Scientist: The target is UPF0434 protein YM304_28480 from Actinomycetota, possibly just one domain of it: MTLSADLLSILACPDDHGPLYYIESESVLYNPRLTRTYAVRDGIPVMLIDEATTVDAAEHDRLMQIVESDGIAPTFAD

The starting nanobody is: QVQLVESGGGSVQAGGSLRLSCAASGSTSSISSAGWFRQAPGKEREGVAALLVEIEAPYYADSVKGRFTVSLDNAKNTVYLQMNSLKPEDTALYYCAASTELRPIRLLDSDFDYWGQGTQVTVSA

Co-folded model of the target and the binder:
């Protein structure tokens, strides 16, 4: 399942309120500023800071390579 | 058109709790987001908490995280703000706000189209 395009186009990080990258292959919405993933379970984003995962620099680089290679745009323009 | 009516304000001592309610009427099925703002005397109105209705995703200002909880009762078209561990700094006129357009929730006045009249919350030391 994937997020609807309409919803995806407005999803913001619940912490810094900025845009996210939906990395469908990883089932996460990614905040590269806070290096934080929010899970997407069965097309439903879990937009809760307490359930989010912070990743290290190596994982950040890996996720951003997917973003670049797949041409993933942020959810909205700042 | 959407109409918003707040209730539940009042006076409480520091450390206490209050629950605010915002009853929506009119074209309520069109509401995409709803939330709460506050304005203390001499200060600019600031966003407090909001929900993206479709997925009930909550968004909070840093100053209230861990103390306030925004929630929704779809059957009653009512959004709530549970305020715990209240501080004198929380004293303000609290406004309900709603939007009928899908927008990122950044807790900014411009994100919301409809506003209530406000309910006063006073927290004494």
């Amino acid at each position: 399942m994937t997020l609807s395009a309409d919803l995806l186009s407005i999803l913001a990080c619940p912490d810094d309120h900025g845009p996210l990258y939906y990395i469908e292959s990883e089932s996460v919405l990614y905040n590269p500023r806070l290096t934080r993933t929010y899970a997407v379970r069965d097309g439903i984003p879990v937009m809760l800071i307490d359930e989010a995962t912070t990743v290290d620099a190596a994982e950040h680089d890996r996720l951003m390579q997917i973003v670049e290679s797949d041409g993933i745009a942020p959810t909205f323009a700042d | 058109q959407v109409q918003l009516v707040e209730s539940g304000g009042g006076s409480v001592q520091a450390g206490g709790s209050l629950r605010l309610s915002c009853a929506a009427s009119g074209s309520t099925s069109s509401i995409s987001s709803a939330g709460w703002f506050r304005q203390a005397p001499g200060k600019e109105r600031e966003g407090v908490a909001a929900l993206l209705v479709e997925i009930e995703a909550p968004y909070y200002a840093d100053s209230v995280k861990g103390r306030f909880t925004v929630s929704l009762d779809n059957a009653k078209n009512t959004v709530y703000l549970q305020m715990n561990s209240l501080k004198p700094e929380d004293t303000a006129l609290y406004y309900c706000a709603a939007s009928t357009e899908l927008r990122p929730i950044r807790l900014l006045d411009s994100d919301f189209d409809y506003w209530g009249q406000g309910t006063q919350v006073t927290v004494s030391a």

Colleague: All structures and outcomes here come from a model's predictions, and none is measured.

Scientist: Numbering sequentially along each chain, the first trial is P104R in the nanobody's CDR3. The proline lies against the target's Ile10 and Phe76. What does arginine do?

Colleague: The substitution is computed to be favorable, and this design becomes the reference. Arg104 keeps those contacts and adds the target's Ala12, probably through its longer reach. Elsewhere, the binder's Asp62 no longer sits near the like-charged target Asp15, though Leu52 and Leu107 lose some packing.

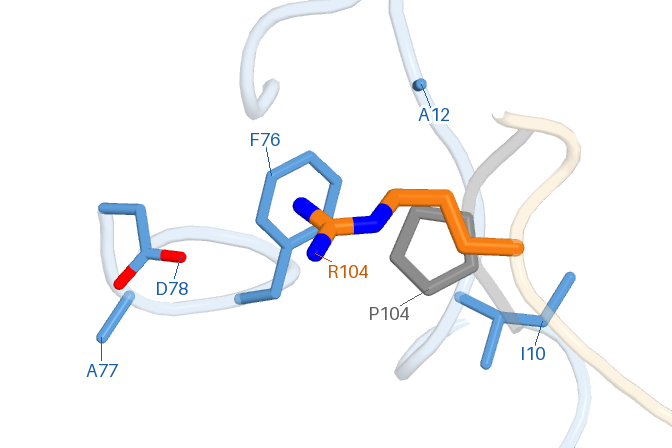
P104R near target Ile10, Ala12, Phe76 and Asp78, with the old side chain gray, the new one orange and target residues blue. Here and below, any dashes link polar atoms that lie close in one sampled model; some don't hold up in repeat predictions, and the text doesn't count them.

Scientist: What about L102Y, also in CDR3? The leucine rests on Asp6, Leu7 and Ile10 of a target helix.

Colleague: Computed binding goes down, so the reference stands. Tyrosine holds Leu7 and Ile10 but loses Asp6, suggesting that the ring fits less well in this setting.

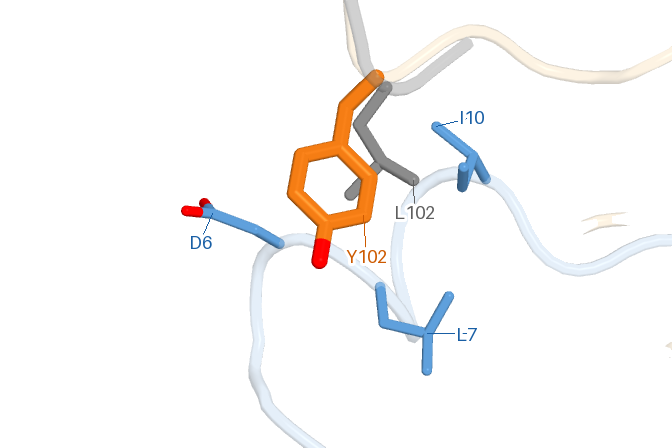
L102Y beside target Asp6, Leu7 and Ile10.

Scientist: In CDR2, Glu54 only grazes the target's Leu7, while Ala57 sits against its Met47. How does E54H+A57G fare?

Colleague: The pair is predicted to be very harmful, and no reliable binding pose emerges. Glycine removes the methyl group that met Met47 and may loosen the loop, but the histidine could also be responsible.

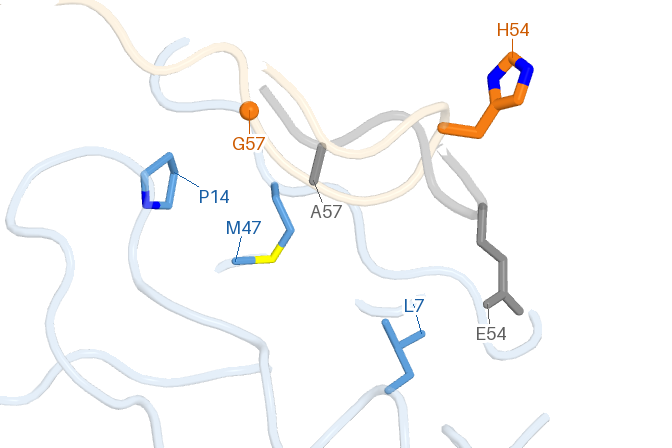
E54H+A57G with target Leu7, Pro14 and Met47.

Scientist: Take E54R+Y59F+L102S. The binder's Glu54 brushes Leu7, and Leu102 covers Asp6, Leu7 and Ile10. Tyr59, in CDR2, packs against the target's Ala12 and Pro14 and hydrogen-bonds to the Ala12 backbone.

Colleague: The predicted effect is strongly negative, with no dependable placement of the binder. Phenylalanine lacks a hydroxyl for hydrogen bonding, serine offers little nonpolar surface, and arginine reverses a charge. Any of these might contribute.

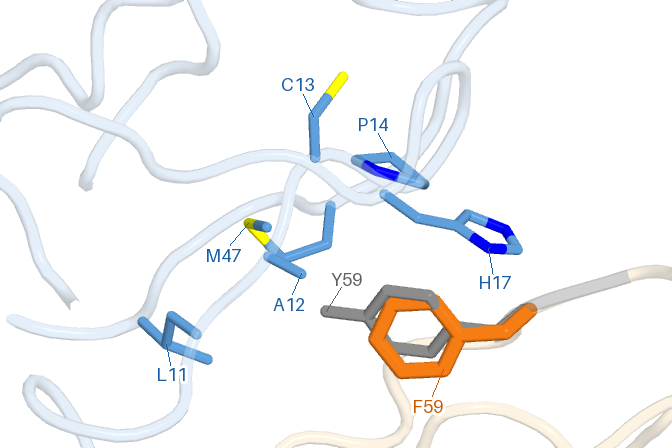
Y59F laid onto the earlier design's pose, near target Ala12, Cys13 and Pro14.

Scientist: And P58A+L102Y+L107F? Pro58 in CDR2 touches the target's Leu48, Leu102 lies on the helix, and Leu107 in CDR3 just reaches the target's His17.

Colleague: Computed binding goes up, and all three substitutions enter the reference. Ala58 skims Pro14, Phe107 still only grazes His17, and Tyr102 covers Asp6, Leu7 and Ile10. The binder's Glu54 now packs against Leu7, and Arg104 forms a salt bridge with the target's Asp78. Since L102Y alone was unfavorable, its companions may either outweigh its cost or help the ring fit.

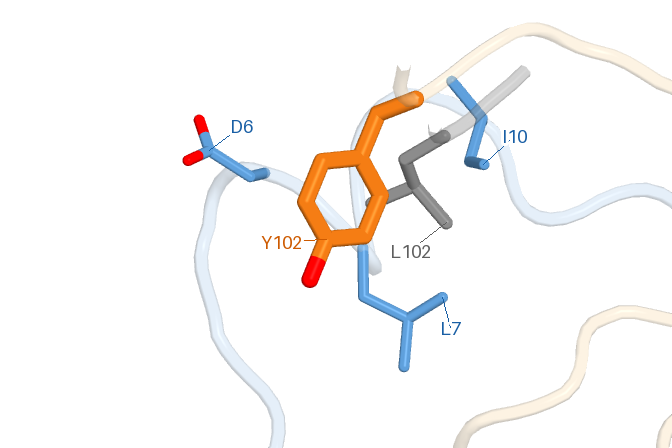
L102Y against target Asp6, Leu7 and Ile10.

Scientist: With Tyr102 on those helix residues, what happens with Y102F?

Colleague: It is computed to be highly unfavorable, leaving the pose uncertain, so tyrosine stays. Only a hydroxyl is removed, yet no hydrogen bond to the target was apparent there, and leucine supported a pose without one. The contacts don't explain this result.

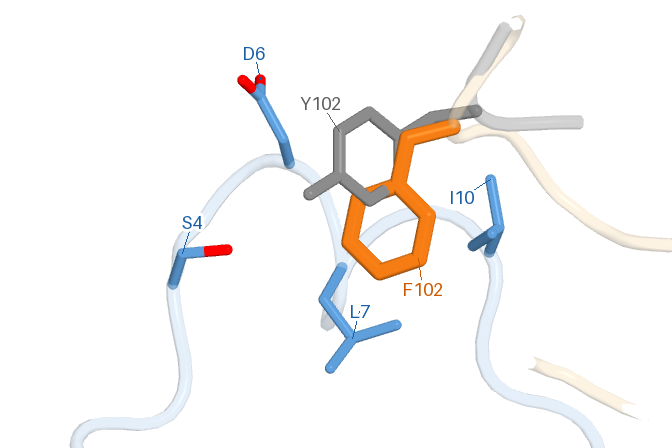
Y102F laid onto the earlier design's pose, beside target Asp6, Leu7 and Ile10.

Scientist: Next is S32K+S33Q+L52I. Neither CDR1 serine has a lasting contact with the target, and Leu52 in CDR2 leans on Ile10.

Colleague: The combination is predicted to be helpful and is carried forward. Ile52 meets both Leu7 and Ile10, Gln33 brushes Ile10, and Lys32 finds no stable partner, while Glu54 loses its packing against Leu7. The branched isoleucine may suit the helix's nonpolar face, though its contribution isn't isolated.

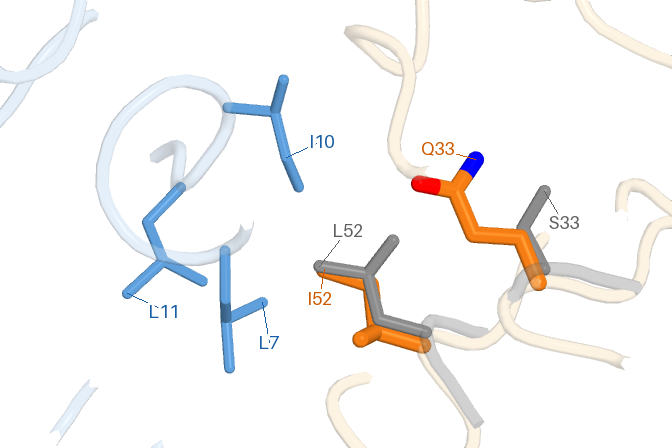
L52I and S33Q near target Leu7, Ile10 and Leu11.

Scientist: How about E54I+D111E? In this reference, Glu54 lies against the target's Met1, and Asp111 in CDR3 makes no consistent contact.

Colleague: The predicted effect is positive, making this the new reference. Ile54 also contacts Met1, and Glu111 has no regular partner on the target. A hydrocarbon side chain plausibly suits methionine better than a carboxylate does, but the two substitutions share the result.

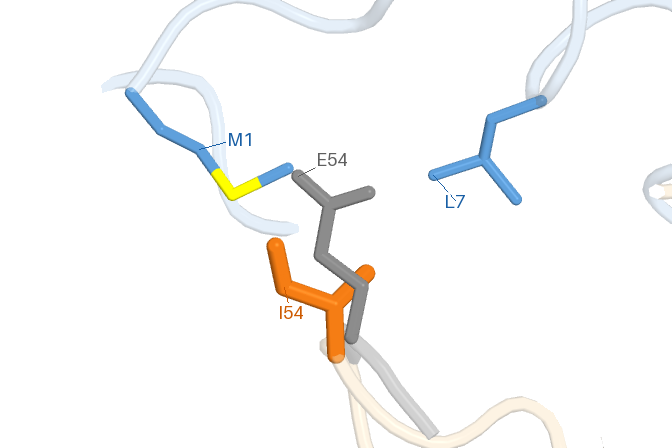
E54I beside target Met1 and Leu7.

Scientist: Consider I55L+Y102L+R103V. Ile55 in CDR2 contacts the target's Leu7 and Pro45, Tyr102 spans Asp6, Leu7 and Ile10, and Arg103 in CDR3 just touches Ile10.

Colleague: Together they are computed to be unfavorable and aren't kept. Leu55 and Val103 make the same contacts as their predecessors, but Leu102 reaches only Leu7, and Ile52 loses its hold on that residue. Thinner coverage of the helix is a likely cause.

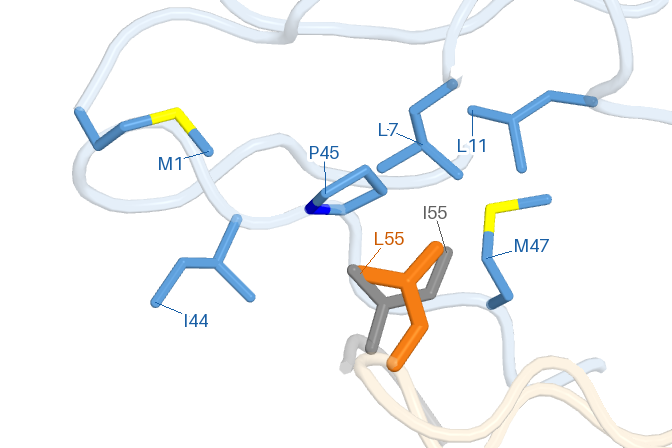
I55L near target Leu7, Pro45 and Met47.

Scientist: Arg104 currently rests on Phe76 and pairs with Asp78. What does R104Y give?

Colleague: Computed binding goes down sharply. Tyr104 packs against Ile10 and Phe76 but cannot form the salt bridge, and the binder's Phe107 loses the packing it had by now made with His17. The ring's added contact apparently fails to make up for these losses.

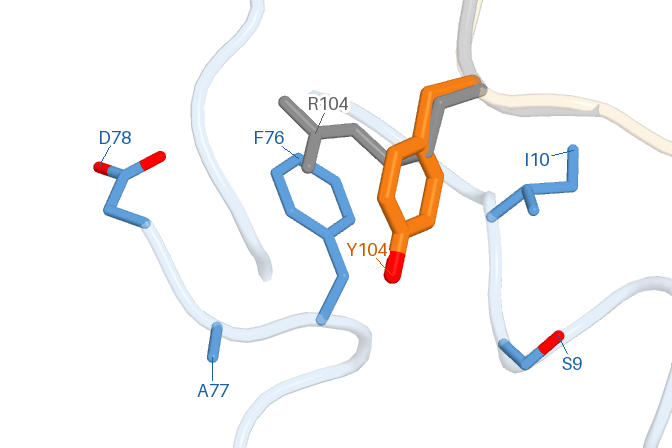
R104Y among target Ile10, Phe76 and Asp78.

Scientist: And Y102K+R103Q, where the tyrosine covers the helix and the arginine brushes Ile10?

Colleague: That is predicted to be severely harmful, and the model finds no convincing pose. Lysine might seem a partner for Asp6, but a flexible, charged chain is probably a poor cover for Leu7 and Ile10. The glutamine's part can't be separated.

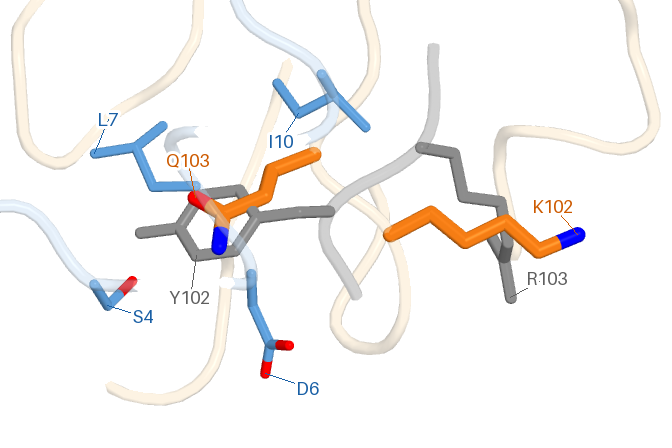
Y102K+R103Q laid onto the earlier design's pose, by target Asp6, Leu7 and Ile10.

Scientist: What of I55Q alone, at the binder's contact with Leu7 and Pro45?

Colleague: The predicted effect is heavily negative, with no trustworthy pose. Glutamine brings a polar amide to nonpolar surroundings, where it would likely give up water without finding hydrogen-bond partners. Leucine, which preserved these contacts, fits that reading.

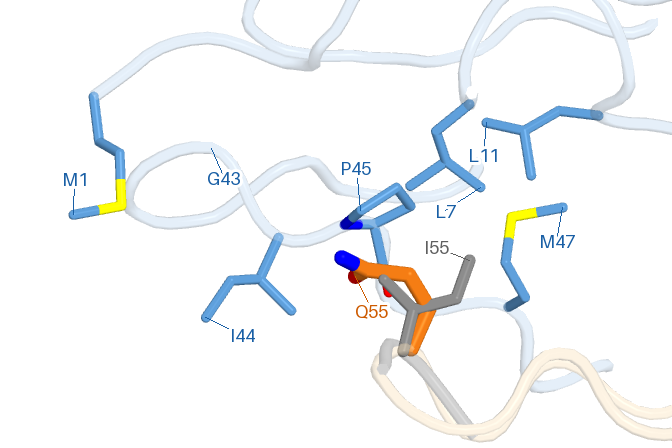
I55Q with target Leu7, Ile44, Pro45 and Met47.

Scientist: Then Y102S+R104L. Tyr102 lies across Asp6, Leu7 and Ile10, and Arg104 engages Phe76 and Asp78.

Colleague: Computed binding goes down a long way, and the binder has no well-defined position. Serine is much smaller than tyrosine, and leucine cannot pair with Asp78, so both CDR3 footholds are probably weakened.

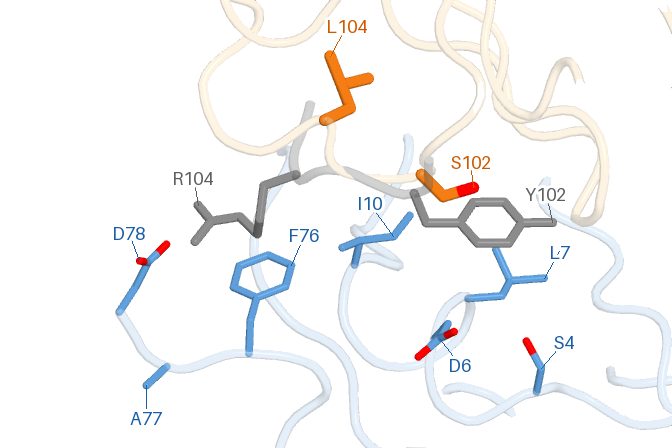
Y102S+R104L laid onto the earlier design's pose, near target Leu7, Ile10, Phe76 and Asp78.

Scientist: How does Y102S do by itself, changing that helix contact while Arg104 remains?

Colleague: It too is computed to be strongly unfavorable, although a pose survives. Ser102 merely skims Ile10, while Ile52 loses Leu7 and Phe107 loses His17. The binder's framework Lys65 gains a salt bridge with Asp15, evidently too little to compensate. A hydroxyl without the ring seems unable to cover this surface.

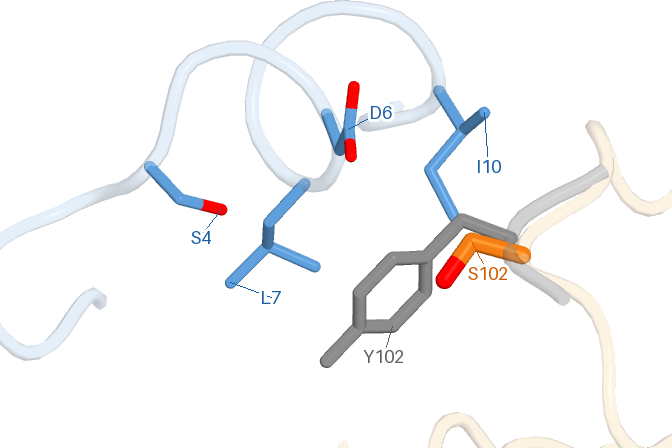
Y102S beside target Asp6, Leu7 and Ile10.

Scientist: Phe107 packs against the target's His17. What is the effect of F107Y?

Colleague: It is predicted to be harmful, so phenylalanine stays. Tyr107 has no persistent target contact. The salt bridge to Asp78 passes from the binder's Arg104 to its Arg106, and Tyr59 picks up the target's Cys13. The extra hydroxyl may shift CDR3 into a less suitable arrangement.

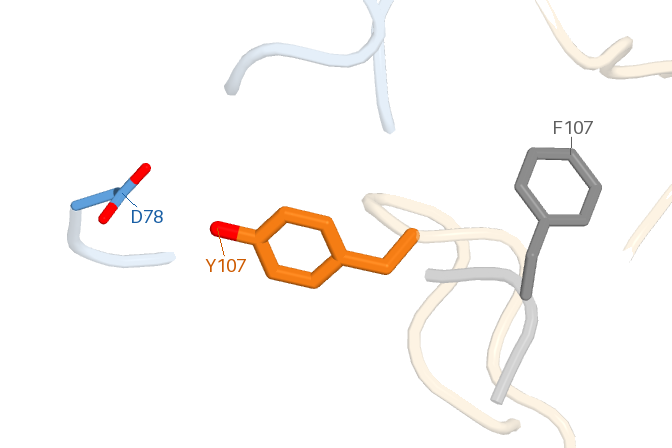
F107Y and target Asp78, with the old binder laid onto the new pose.

Scientist: What about Y59D+R103K? Tyr59 hydrogen-bonds to the Ala12 backbone and lies against Ala12 and Pro14, while Arg103 grazes Ile10.

Colleague: Computed binding goes down steeply. Lys103 still grazes Ile10, but Asp59 gives up tyrosine's contacts and only brushes His17. The binder's Arg106 now packs against His17, yet Tyr60 loses its backbone hydrogen bond to that residue, Lys65 its hydrogen bond to the Asp15 backbone, and Arg104 its salt bridge. The short, charged aspartate is the likelier cause, though it isn't tested alone.

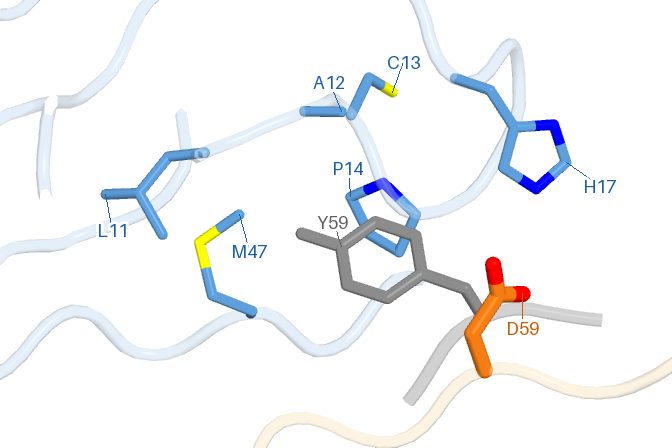
Y59D near target Ala12, Pro14 and His17.

Scientist: Which design comes out best overall?

Colleague: The reference reached with E54I+D111E, which carries S32K+S33Q+L52I+E54I+P58A+L102Y+P104R+L107F+D111E. Its predicted binding is far better than the starting design's, and its interface is modelled with confidence.

Its sequence is: QVQLVESGGGSVQAGGSLRLSCAASGSTSSIKQAGWFRQAPGKEREGVAALIVIIEAAYYADSVKGRFTVSLDNAKNTVYLQMNSLKPEDTALYYCAASTEYRRIRFLDSEFDYWGQGTQVTVSA

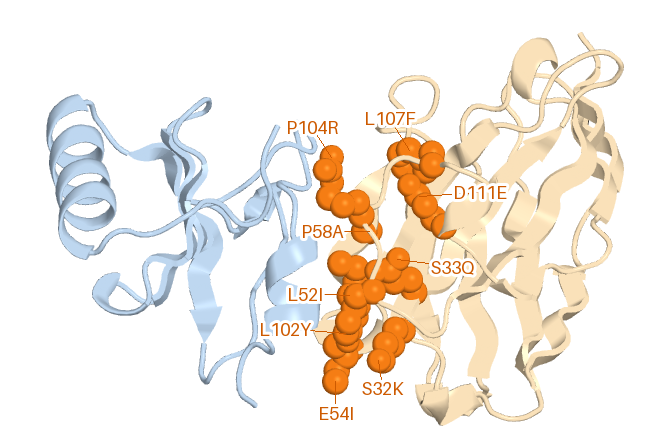
The whole final complex, with the target pale blue, the binder pale orange and side chains that differ from the start as orange spheres.

Scientist: So what does this target want from a binder?

Colleague: The predictions favor nonpolar cover for the target's Leu7, Ile10 and nearby surface. The binder supplies it with Ile52 on the helix, Ile55 on Leu7 and Pro45, Ile54 on Met1 and Ala57 on Met47. Tyrosine is preferred at binder position 102, though only in the context that includes Ala58 and Phe107.

Along the target's loops, they favor the binder's Tyr59 for packing and a hydrogen bond at Ala12, supported by hydrogen bonds from framework Tyr60 and Lys65. Arginine at 104 offers both a long chain for Phe76 and a positive charge for Asp78, and phenylalanine at 107 suits His17.

They argue against glutamine at 55, serine or phenylalanine at 102, and tyrosine at 104 or 107. Glycine at 57, aspartate or phenylalanine at 59, lysine at 102 and leucine at 104 also look risky, although each appears only alongside other substitutions.